A binder for this site on protein Veg from Clostridia faces a mixed chemical problem. Small and hydrophobic side chains lie on β-strands among serines, lysines and an arginine, while a nearby loop carries aspartates. The binder, a nanobody of 112 residues, has to cover the greasy parts without stranding the polar groups beside them.

Target sequence: MIKPTKNIADIKQMVKACSYKHVAVRVNLGRNKILSYSGVLSGIYPALFTVKPDDTDFLGKTAYSYSDVLCGSVKIKQIQ

Starting nanobody: EVQLVESGGGLVQAGGSLRLSCVASGISLSNNIMAWYRQPPGNERDWVATITNTKAIYADSVKGRFTVSRDNAKNTLYLQMNSLEPEDTATYYCWDFFDDIWGQGTLVTVSS

Structure prediction before any mutation:
């Protein structure tokens, strides 16, 4: 049975498991605006993590807090 | 509501070609991450390809033979399948990566 992710520690563990892997990111920018992109999870820090976008011309935000993931504003999944 | 509808499947001889379509409604494909999967008879679904905002990534078994593309004006995802082999026989599904939405599938049968 898969438990839903419920706290910051679980989110950090999930993000660490994707470290330096190719990931997809979906960002809810508010007002029904969704942005999705792919990249490499490039950095893991105590308060945030970073993604290096595949598109070098990508202009959006590429650093996210673990709270952003917990509240659902950001989703991150490994690409096969 | 997001809906994905695949079409273009059929019977084709080995070495032949087919182009599958997946028409999306309720989402815009231009800023979405989509995938093709296939399910051979009696087996689990296998990943075929993923298309991101900048590139397409393929399973080794189809690399060089299959091409994913999209037509943003028609909100349609395509899978061009060339040099088909009997092992490509499967029901092909398109998939919305983040929303976990599947189409109904379209059957491709490759005869020897």
């Amino acid at each position: 049975m898969i438990k839903p992710t419920k706290n910051i520690a679980d989110i950090k563990q999930m993000v660490k498991a994707c470290s330096y892997k190719h990931v997809a990111v979906r960002v809810n920018l508010g007002r029904n605006k969704i942005l999705s992109y792919s990249g490499v999870l490039s950095g893991i820090y105590p308060a945030l993590f970073t993604v290096k976008p595949d598109d070098t011309d990508f202009l959006g935000k590429t650093a996210y807090s673990y709270s952003d993931v917990l509240c659902g504003s950001v989703k991150i999944k490994q690409i096969q | 509501e997001v809906q994905l509808v695949e079409s273009g499947g059929g019977l084709v001889q080995a070495g032949g070609s087919l182009r599958l379509s997946c028409v999306a409604s309720g989402i815009s494909l231009s800023n979405n991450i989509m995938a093709w999967y296939r399910q051979p008879p009696g087996n689990e679904r296998d990943w075929v390809a993923t298309i991101t905002n900048t590139k397409a990534i393929y399973a080794d078994s189809v690399k060089g033979r299959f091409t994913v593309s999209r037509d943003n004006a028609k909100n349609t995802l395509y899978l061009q399948m060339n040099s088909l082999e009997p092992e490509d026989t499967a029901t092909y599904y398109c998939w919305d990566f983040f929303d976990d939405i599947w189409g109904q599938g379209t059957l491709v049968t490759v005869s020897s």

Every structure and every effect on binding here is computed by a predictive model, not measured. Numbering runs sequentially along each chain, without an antibody scheme. All mutations are in the nanobody, and each mutant is compared with the parent sequence, the best design up to that point.

## Mutant 1: Asn53Arg/Lys55Arg/Phe98Leu

In CDR2, Asn53 hydrogen-bonds to target Ser38 and rests on target Tyr37, while Lys55 lies against target Asp54. In CDR3, Phe98 covers the target's Ala24, Val25, Arg26, Lys75 and Lys77. Claim: this mutant is predicted to bind better than the parent sequence. Agree or disagree?

Result: Disagree; predicted binding is about equal. The nanobody shifts. Arg53 forms a salt bridge with target Asp55, Arg55 stays against target Asp54, and Leu98 meets target Arg26 and Ile34, with a backbone hydrogen bond to the arginine. The hydrogen bonds to target Ser38 and the bridge from Asp99 to target Arg26 are lost, so gains and losses may cancel.

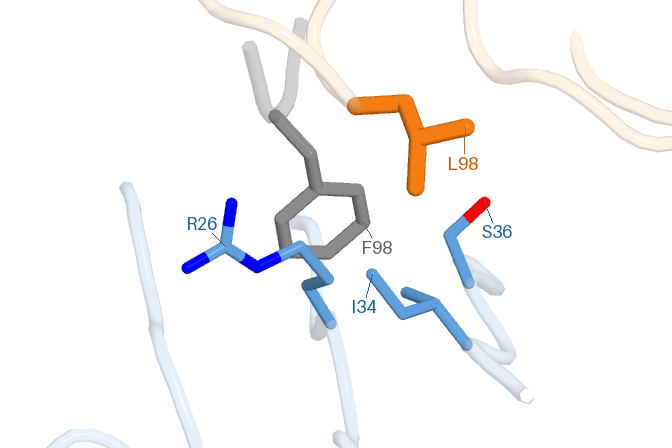
Phe98Leu near target Arg26, Ile34 and Ser36, with the old binder laid onto the new pose; the old side chain is gray, the new one orange and the target's residues blue. These views use one predicted model apiece and draw its polar contacts as dashes; the text follows the consensus of the predictions, so the two can differ.

## Mutant 2: Phe98Asp

Suppose someone trades the ring of Phe98, which touches target Arg26, Lys75 and Lys77, for a carboxylate. Would that be an upgrade for predicted binding?

Result: No, more of a wash. Asp98 forms a salt bridge with target Arg26, but the nanobody moves and Thr52 in CDR2 leaves target Ser38. Charge pairing plausibly makes up for the lost packing.

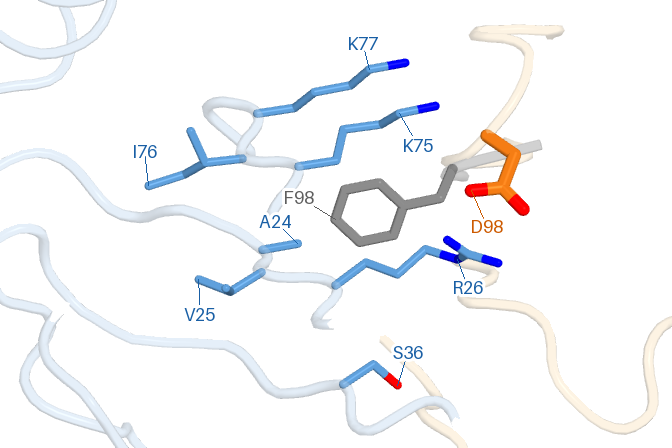
Phe98Asp among target residues including Arg26, Lys75 and Lys77.

## Mutant 3: Asn32Arg/Thr54Lys

Asn32 in CDR1 has no steady target contact, and Thr54 in CDR2 rests against target Asp55. With both positively charged, is modelled binding tightened or loosened?

Result: Loosened, by the look of it. The model cannot place this mutant confidently, so no contacts explain the loss. Lysine near an aspartate looks sensible, but its effect cannot be separated from that of Arg32.

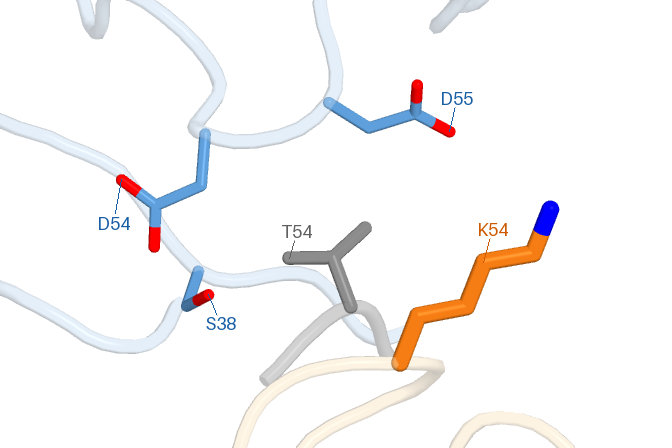
Thr54Lys near target Ser38, Asp54 and Asp55, with the mutant laid onto the parent's pose.

## Mutant 4: Phe98Trp

Phe98 fits against the target's Ala24, Val25, Arg26, Lys75 and Lys77. Would a larger ring be expected to hurt how the nanobody sticks?

Result: Yes, it is predicted to hurt, and no reliable binding arrangement emerges. The indole may be too bulky for this spot, where the smaller aspartate is tolerated.

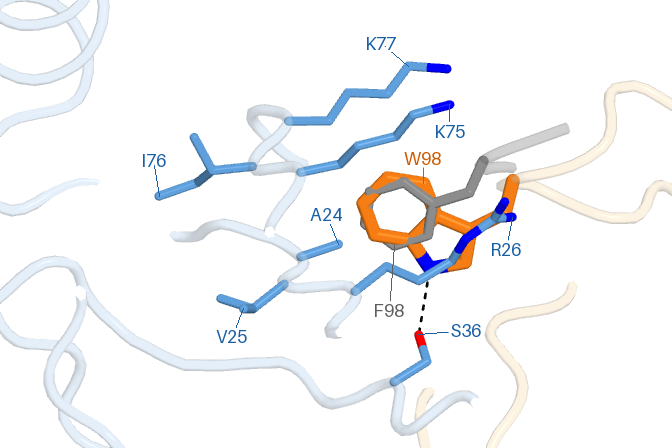
Phe98Trp beside target residues including Ala24, Arg26 and Lys75.

## Mutant 5: Asn31Thr/Ile57Ser

Asn31 in CDR1 only grazes target Ser36, and Ile57 in CDR2 brushes the target's His22, Ile79 and Gln80. Claim: this mutant is the better binder in the model. Agree or disagree?

Result: Disagree; it is predicted to bind worse, and its placement is uncertain. Serine may remove useful hydrophobic bulk near target Ile79, though either mutation could be responsible.

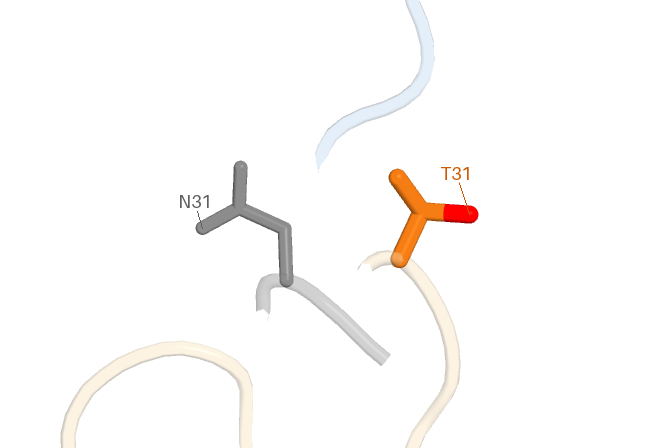
Asn31Thr, with no target residue close enough to be drawn.

## Mutant 6: Thr52Val/Phe97Tyr/Phe98Asn

Thr52 hydrogen-bonds to target Ser38. Phe97 in CDR3 sits on the target's Ala24, Lys77 and Ile79, with Phe98 covering the neighboring patch. Suppose all three are swapped. Is that a predicted upgrade?

Result: No, a large predicted downgrade, with no trustworthy complex. Valine cannot make threonine's hydrogen bond, tyrosine brings a hydroxyl to a partly greasy patch, and asparagine offers neither a ring nor a charge. Any of these could contribute.

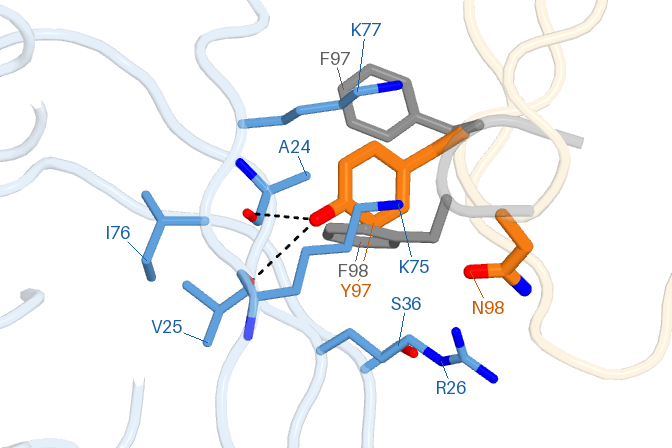
Phe97Tyr/Phe98Asn with target residues including Ala24, Arg26 and Lys77.

## Mutant 7: Asp99Glu

Asp99 in CDR3 forms a salt bridge with target Arg26. With the same charge on a longer side chain, is predicted binding tightened or loosened?

Result: Loosened, it appears, and the model no longer settles on a pose. In this parent, the extra methylene may put the carboxylate in the wrong place or make it too mobile.

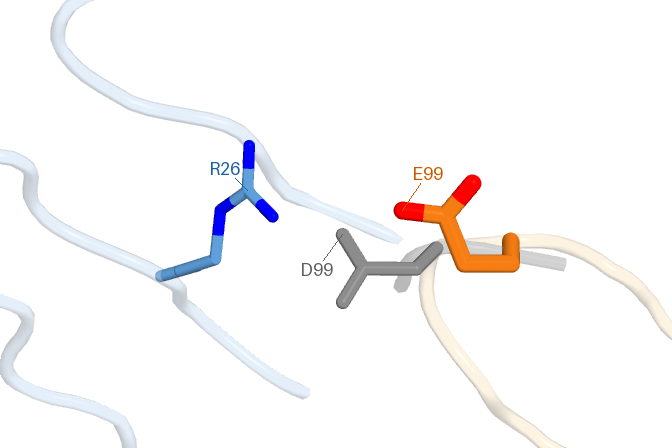
Asp99Glu beside target Arg26.

## Mutant 8: Asn53Trp/Lys55His

Asn53 hydrogen-bonds to target Ser38, including its backbone, and Lys55 lies against target Asp54. Would rings at both positions hurt modelled binding?

Result: Yes, it is predicted to hurt badly, leaving the docking uncertain. Tryptophan may crowd the strand, and mostly neutral histidine may suit the acidic loop less well than lysine. Arginines at both positions are tolerated in Mutant 1.

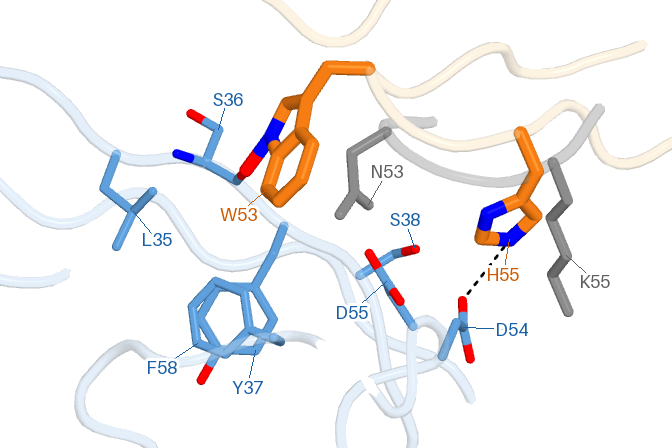
Asn53Trp/Lys55His near target residues including Tyr37, Ser38 and Asp54.

## Mutant 9: Thr54Lys/Ile57Leu/Phe98Asp

Thr54 touches target Asp55, Ile57 skims the target's His22, Ile79 and Gln80, and Phe98 covers the patch around target Arg26. Claim: this combination is predicted to outbind the parent sequence. Agree or disagree?

Result: Agree, it is predicted to bind better, and it becomes the parent sequence. Lys54 forms a salt bridge with target Asp55, and Leu57 settles on target His22. Asp98 hydrogen-bonds to target Ser36 and, through its backbone, to target Arg26. The nanobody shifts, bringing framework Trp47 and CDR2 Thr50 onto target Ile79 while giving up hydrogen bonds to target Ser38.

Phe98Asp alone is neutral, and Thr54Lys loses when paired with Asn32Arg, so the gain may depend on the combination and its new pose.

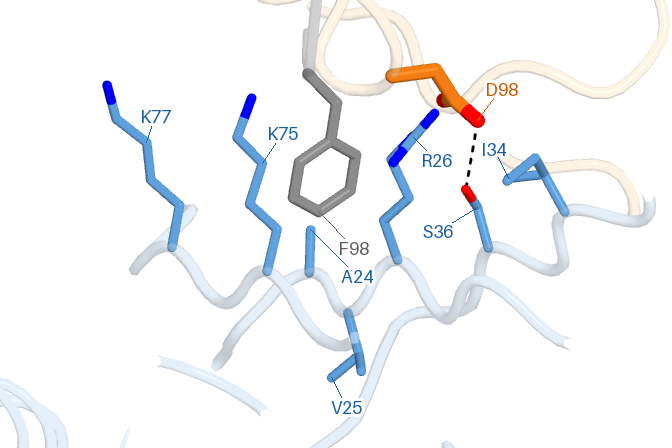
Phe98Asp with target residues including Arg26, Ile34 and Ser36.

## Mutant 10: Ala56Leu

Ala56 in CDR2 has no lasting contact with the target. Suppose someone swaps in leucine. Would the model call that an upgrade?

Result: Yes, a predicted upgrade, and Leu56 is carried forward. It makes no steady contact either, but Ile33 in CDR1 now reaches target Ile79. The effect is presumably indirect, perhaps through how the loops sit.

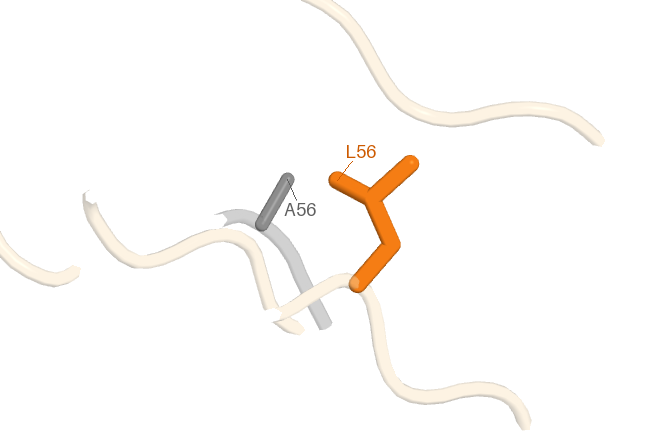
Ala56Leu, with no target residue near enough to show.

## Mutant 11: Ile33Phe/Leu57Tyr

Ile33 nestles against the target's Ala24, Tyr37, Ser38 and Ile79, and Leu57 against target His22 and Ile79. With both made aromatic, is computed binding tightened or loosened?

Result: Much loosened, by the look of it, with no dependable pose. Both residues already meet target Ile79, so there may be no room for larger rings, although neither mutation is tested alone.

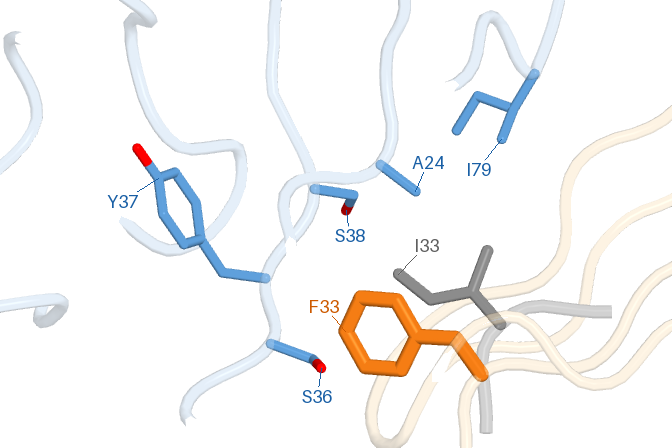
Ile33Phe among target Ala24, Ser36, Tyr37, Ser38 and Ile79.

## Mutant 12: Phe97Asn/Asp100Tyr

Phe97 now covers the target's Ala24, Val25, Arg26, Lys75 and Lys77, and its backbone hydrogen-bonds to that Lys75. Asp100 in CDR3 forms a salt bridge with the same lysine. Would replacing both hurt predicted binding?

Result: Yes, it is predicted to hurt severely, and the mutant cannot be positioned with confidence. Removing a broad packing surface and a charge pair together is the likely cause.

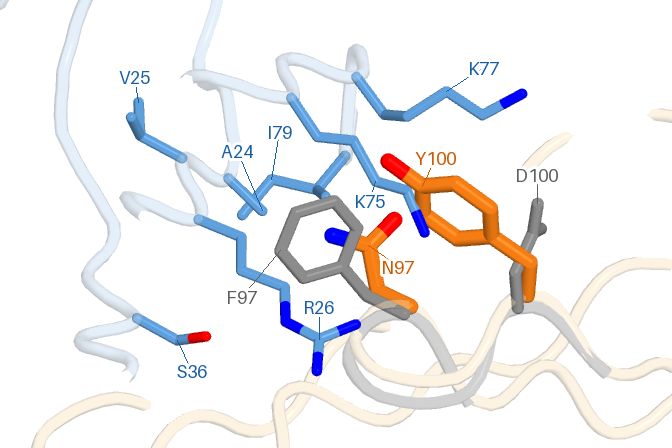
Phe97Asn/Asp100Tyr near target residues including Ala24, Lys75 and Lys77, with the mutant laid onto the parent's pose.

## Mutant 13: Trp95Gln

Trp95 in CDR3 leans on target Lys77 and Ile79. Claim: glutamine here improves predicted binding. Agree or disagree?

Result: Disagree; it is predicted to bind far worse. Gln95 hardly reaches target Lys77. The nanobody moves, Ile33 leaves target Ser38 and Ile79, and Thr50 loses its hydrogen bond to the backbone of target Ile79. The indole probably both covers nonpolar surface and holds its neighbors in position.

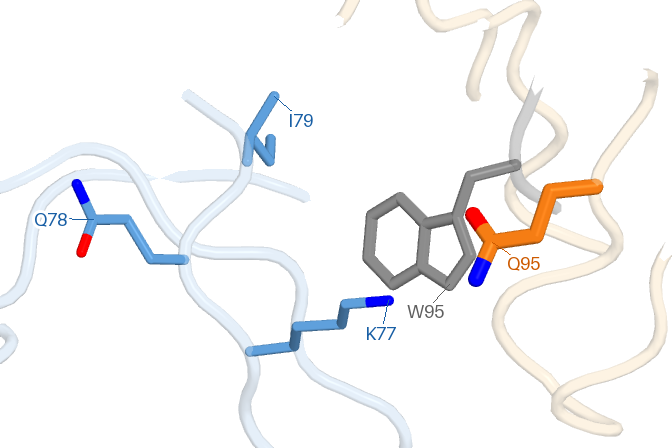
Trp95Gln beside target Lys77, Gln78 and Ile79.

## Mutant 14: Phe97Pro

Phe97 spans the target from Ala24 and Arg26 across to Lys75 and Lys77. Suppose proline takes its place. Is that an upgrade in the model?

Result: No, a predicted downgrade. Pro97 touches only target Ala24 and Ile79, the backbone hydrogen bond to target Lys75 disappears, and Asp100 switches from that lysine to target Lys77. Proline has a smaller surface and no backbone NH, and either could explain the loss.

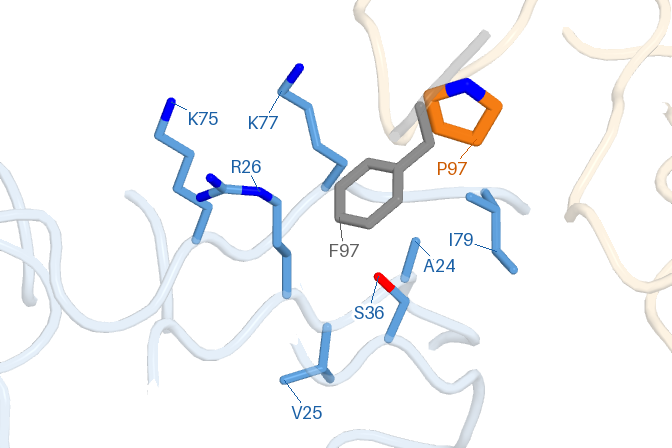
Phe97Pro with target residues including Ala24, Lys75 and Ile79.

## Mutant 15: Thr50Val/Lys55Arg/Asp98Pro

Thr50 rests on target Ile79 and hydrogen-bonds to its backbone, Lys55 touches target Asp54, and Asp98 hydrogen-bonds to target Ser36. With these three replaced, is predicted binding tightened or loosened?

Result: Greatly loosened, it seems. Arg55 gains a salt bridge with target Asp54, and Pro98 meets target Arg26 and makes a backbone hydrogen bond to target Lys75. However, Val50 keeps only the packing, the bond to target Ser36 is gone, and Ile33 leaves target Ile79. These losses apparently outweigh the gains, though no single mutation can be blamed.

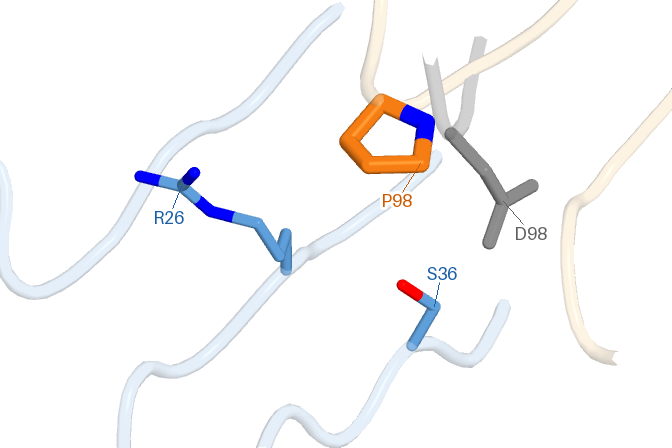
Asp98Pro near target Arg26 and Ser36.

## Mutant 16: Leu29Val/Asp99Tyr

Leu29 in CDR1 has no steady target contact, and in this parent neither does Asp99. Would changing both be expected to hurt binding?

Result: No, it is actually predicted to help, and both mutations are kept. Neither Val29 nor Tyr99 holds a contact, so the interface does not explain the gain. Asp99 is probably free to change because, unlike in Mutant 7's parent, it no longer pairs with target Arg26.

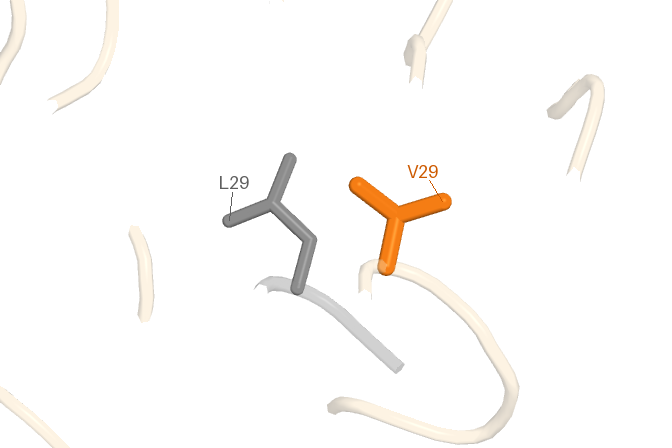
Leu29Val, with no target residue within drawing range.

## The best design

Mutant 16 is the best overall, carrying Leu29Val/Thr54Lys/Ala56Leu/Ile57Leu/Phe98Asp/Asp99Tyr. It is predicted to bind far better than the starting nanobody, and its modelled interface is confident.

Final sequence: EVQLVESGGGLVQAGGSLRLSCVASGISVSNNIMAWYRQPPGNERDWVATITNKKLLYADSVKGRFTVSRDNAKNTLYLQMNSLEPEDTATYYCWDFDYDIWGQGTLVTVSS

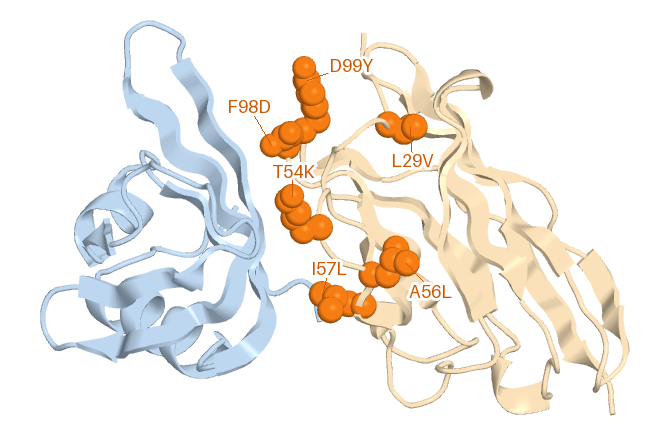
The whole final complex, with the target pale blue, the nanobody pale orange and side chains that differ from the start as orange spheres.

## What this target wants

The predictions favor hydrophobic cover around target Ile79, supplied by the nanobody's Ile33, Trp47, Thr50, Leu57 and Trp95. They also favor Phe97 spread over the target's Ala24, Val25, Arg26, Lys75 and Lys77. Single mutations give the clearest support for the large rings at 95 and 97.

Around this core, the favored design uses small polar side chains: Thr50 bonds to the backbone of target Ile79, Asp98 bonds to target Ser36, and Thr52 rests on target Ser38. Lys54 and Lys55 face the target's acidic Asp54 and Asp55, although they end up packing there without a steady salt bridge. Nanobody positions 29, 56 and 99 feature in predicted gains without steady contact, so they are worth exploring.

The predictions disfavor shrinking Trp95 or Phe97, or enlarging position 98 to tryptophan. Less certainly, because the mutations come in groups, they disfavor aromatic residues at 33, 53 and 57 and the loss of the hydroxyl at 50. A new salt bridge does not by itself ensure better predicted binding, especially when the surrounding packing and hydrogen bonds are disturbed.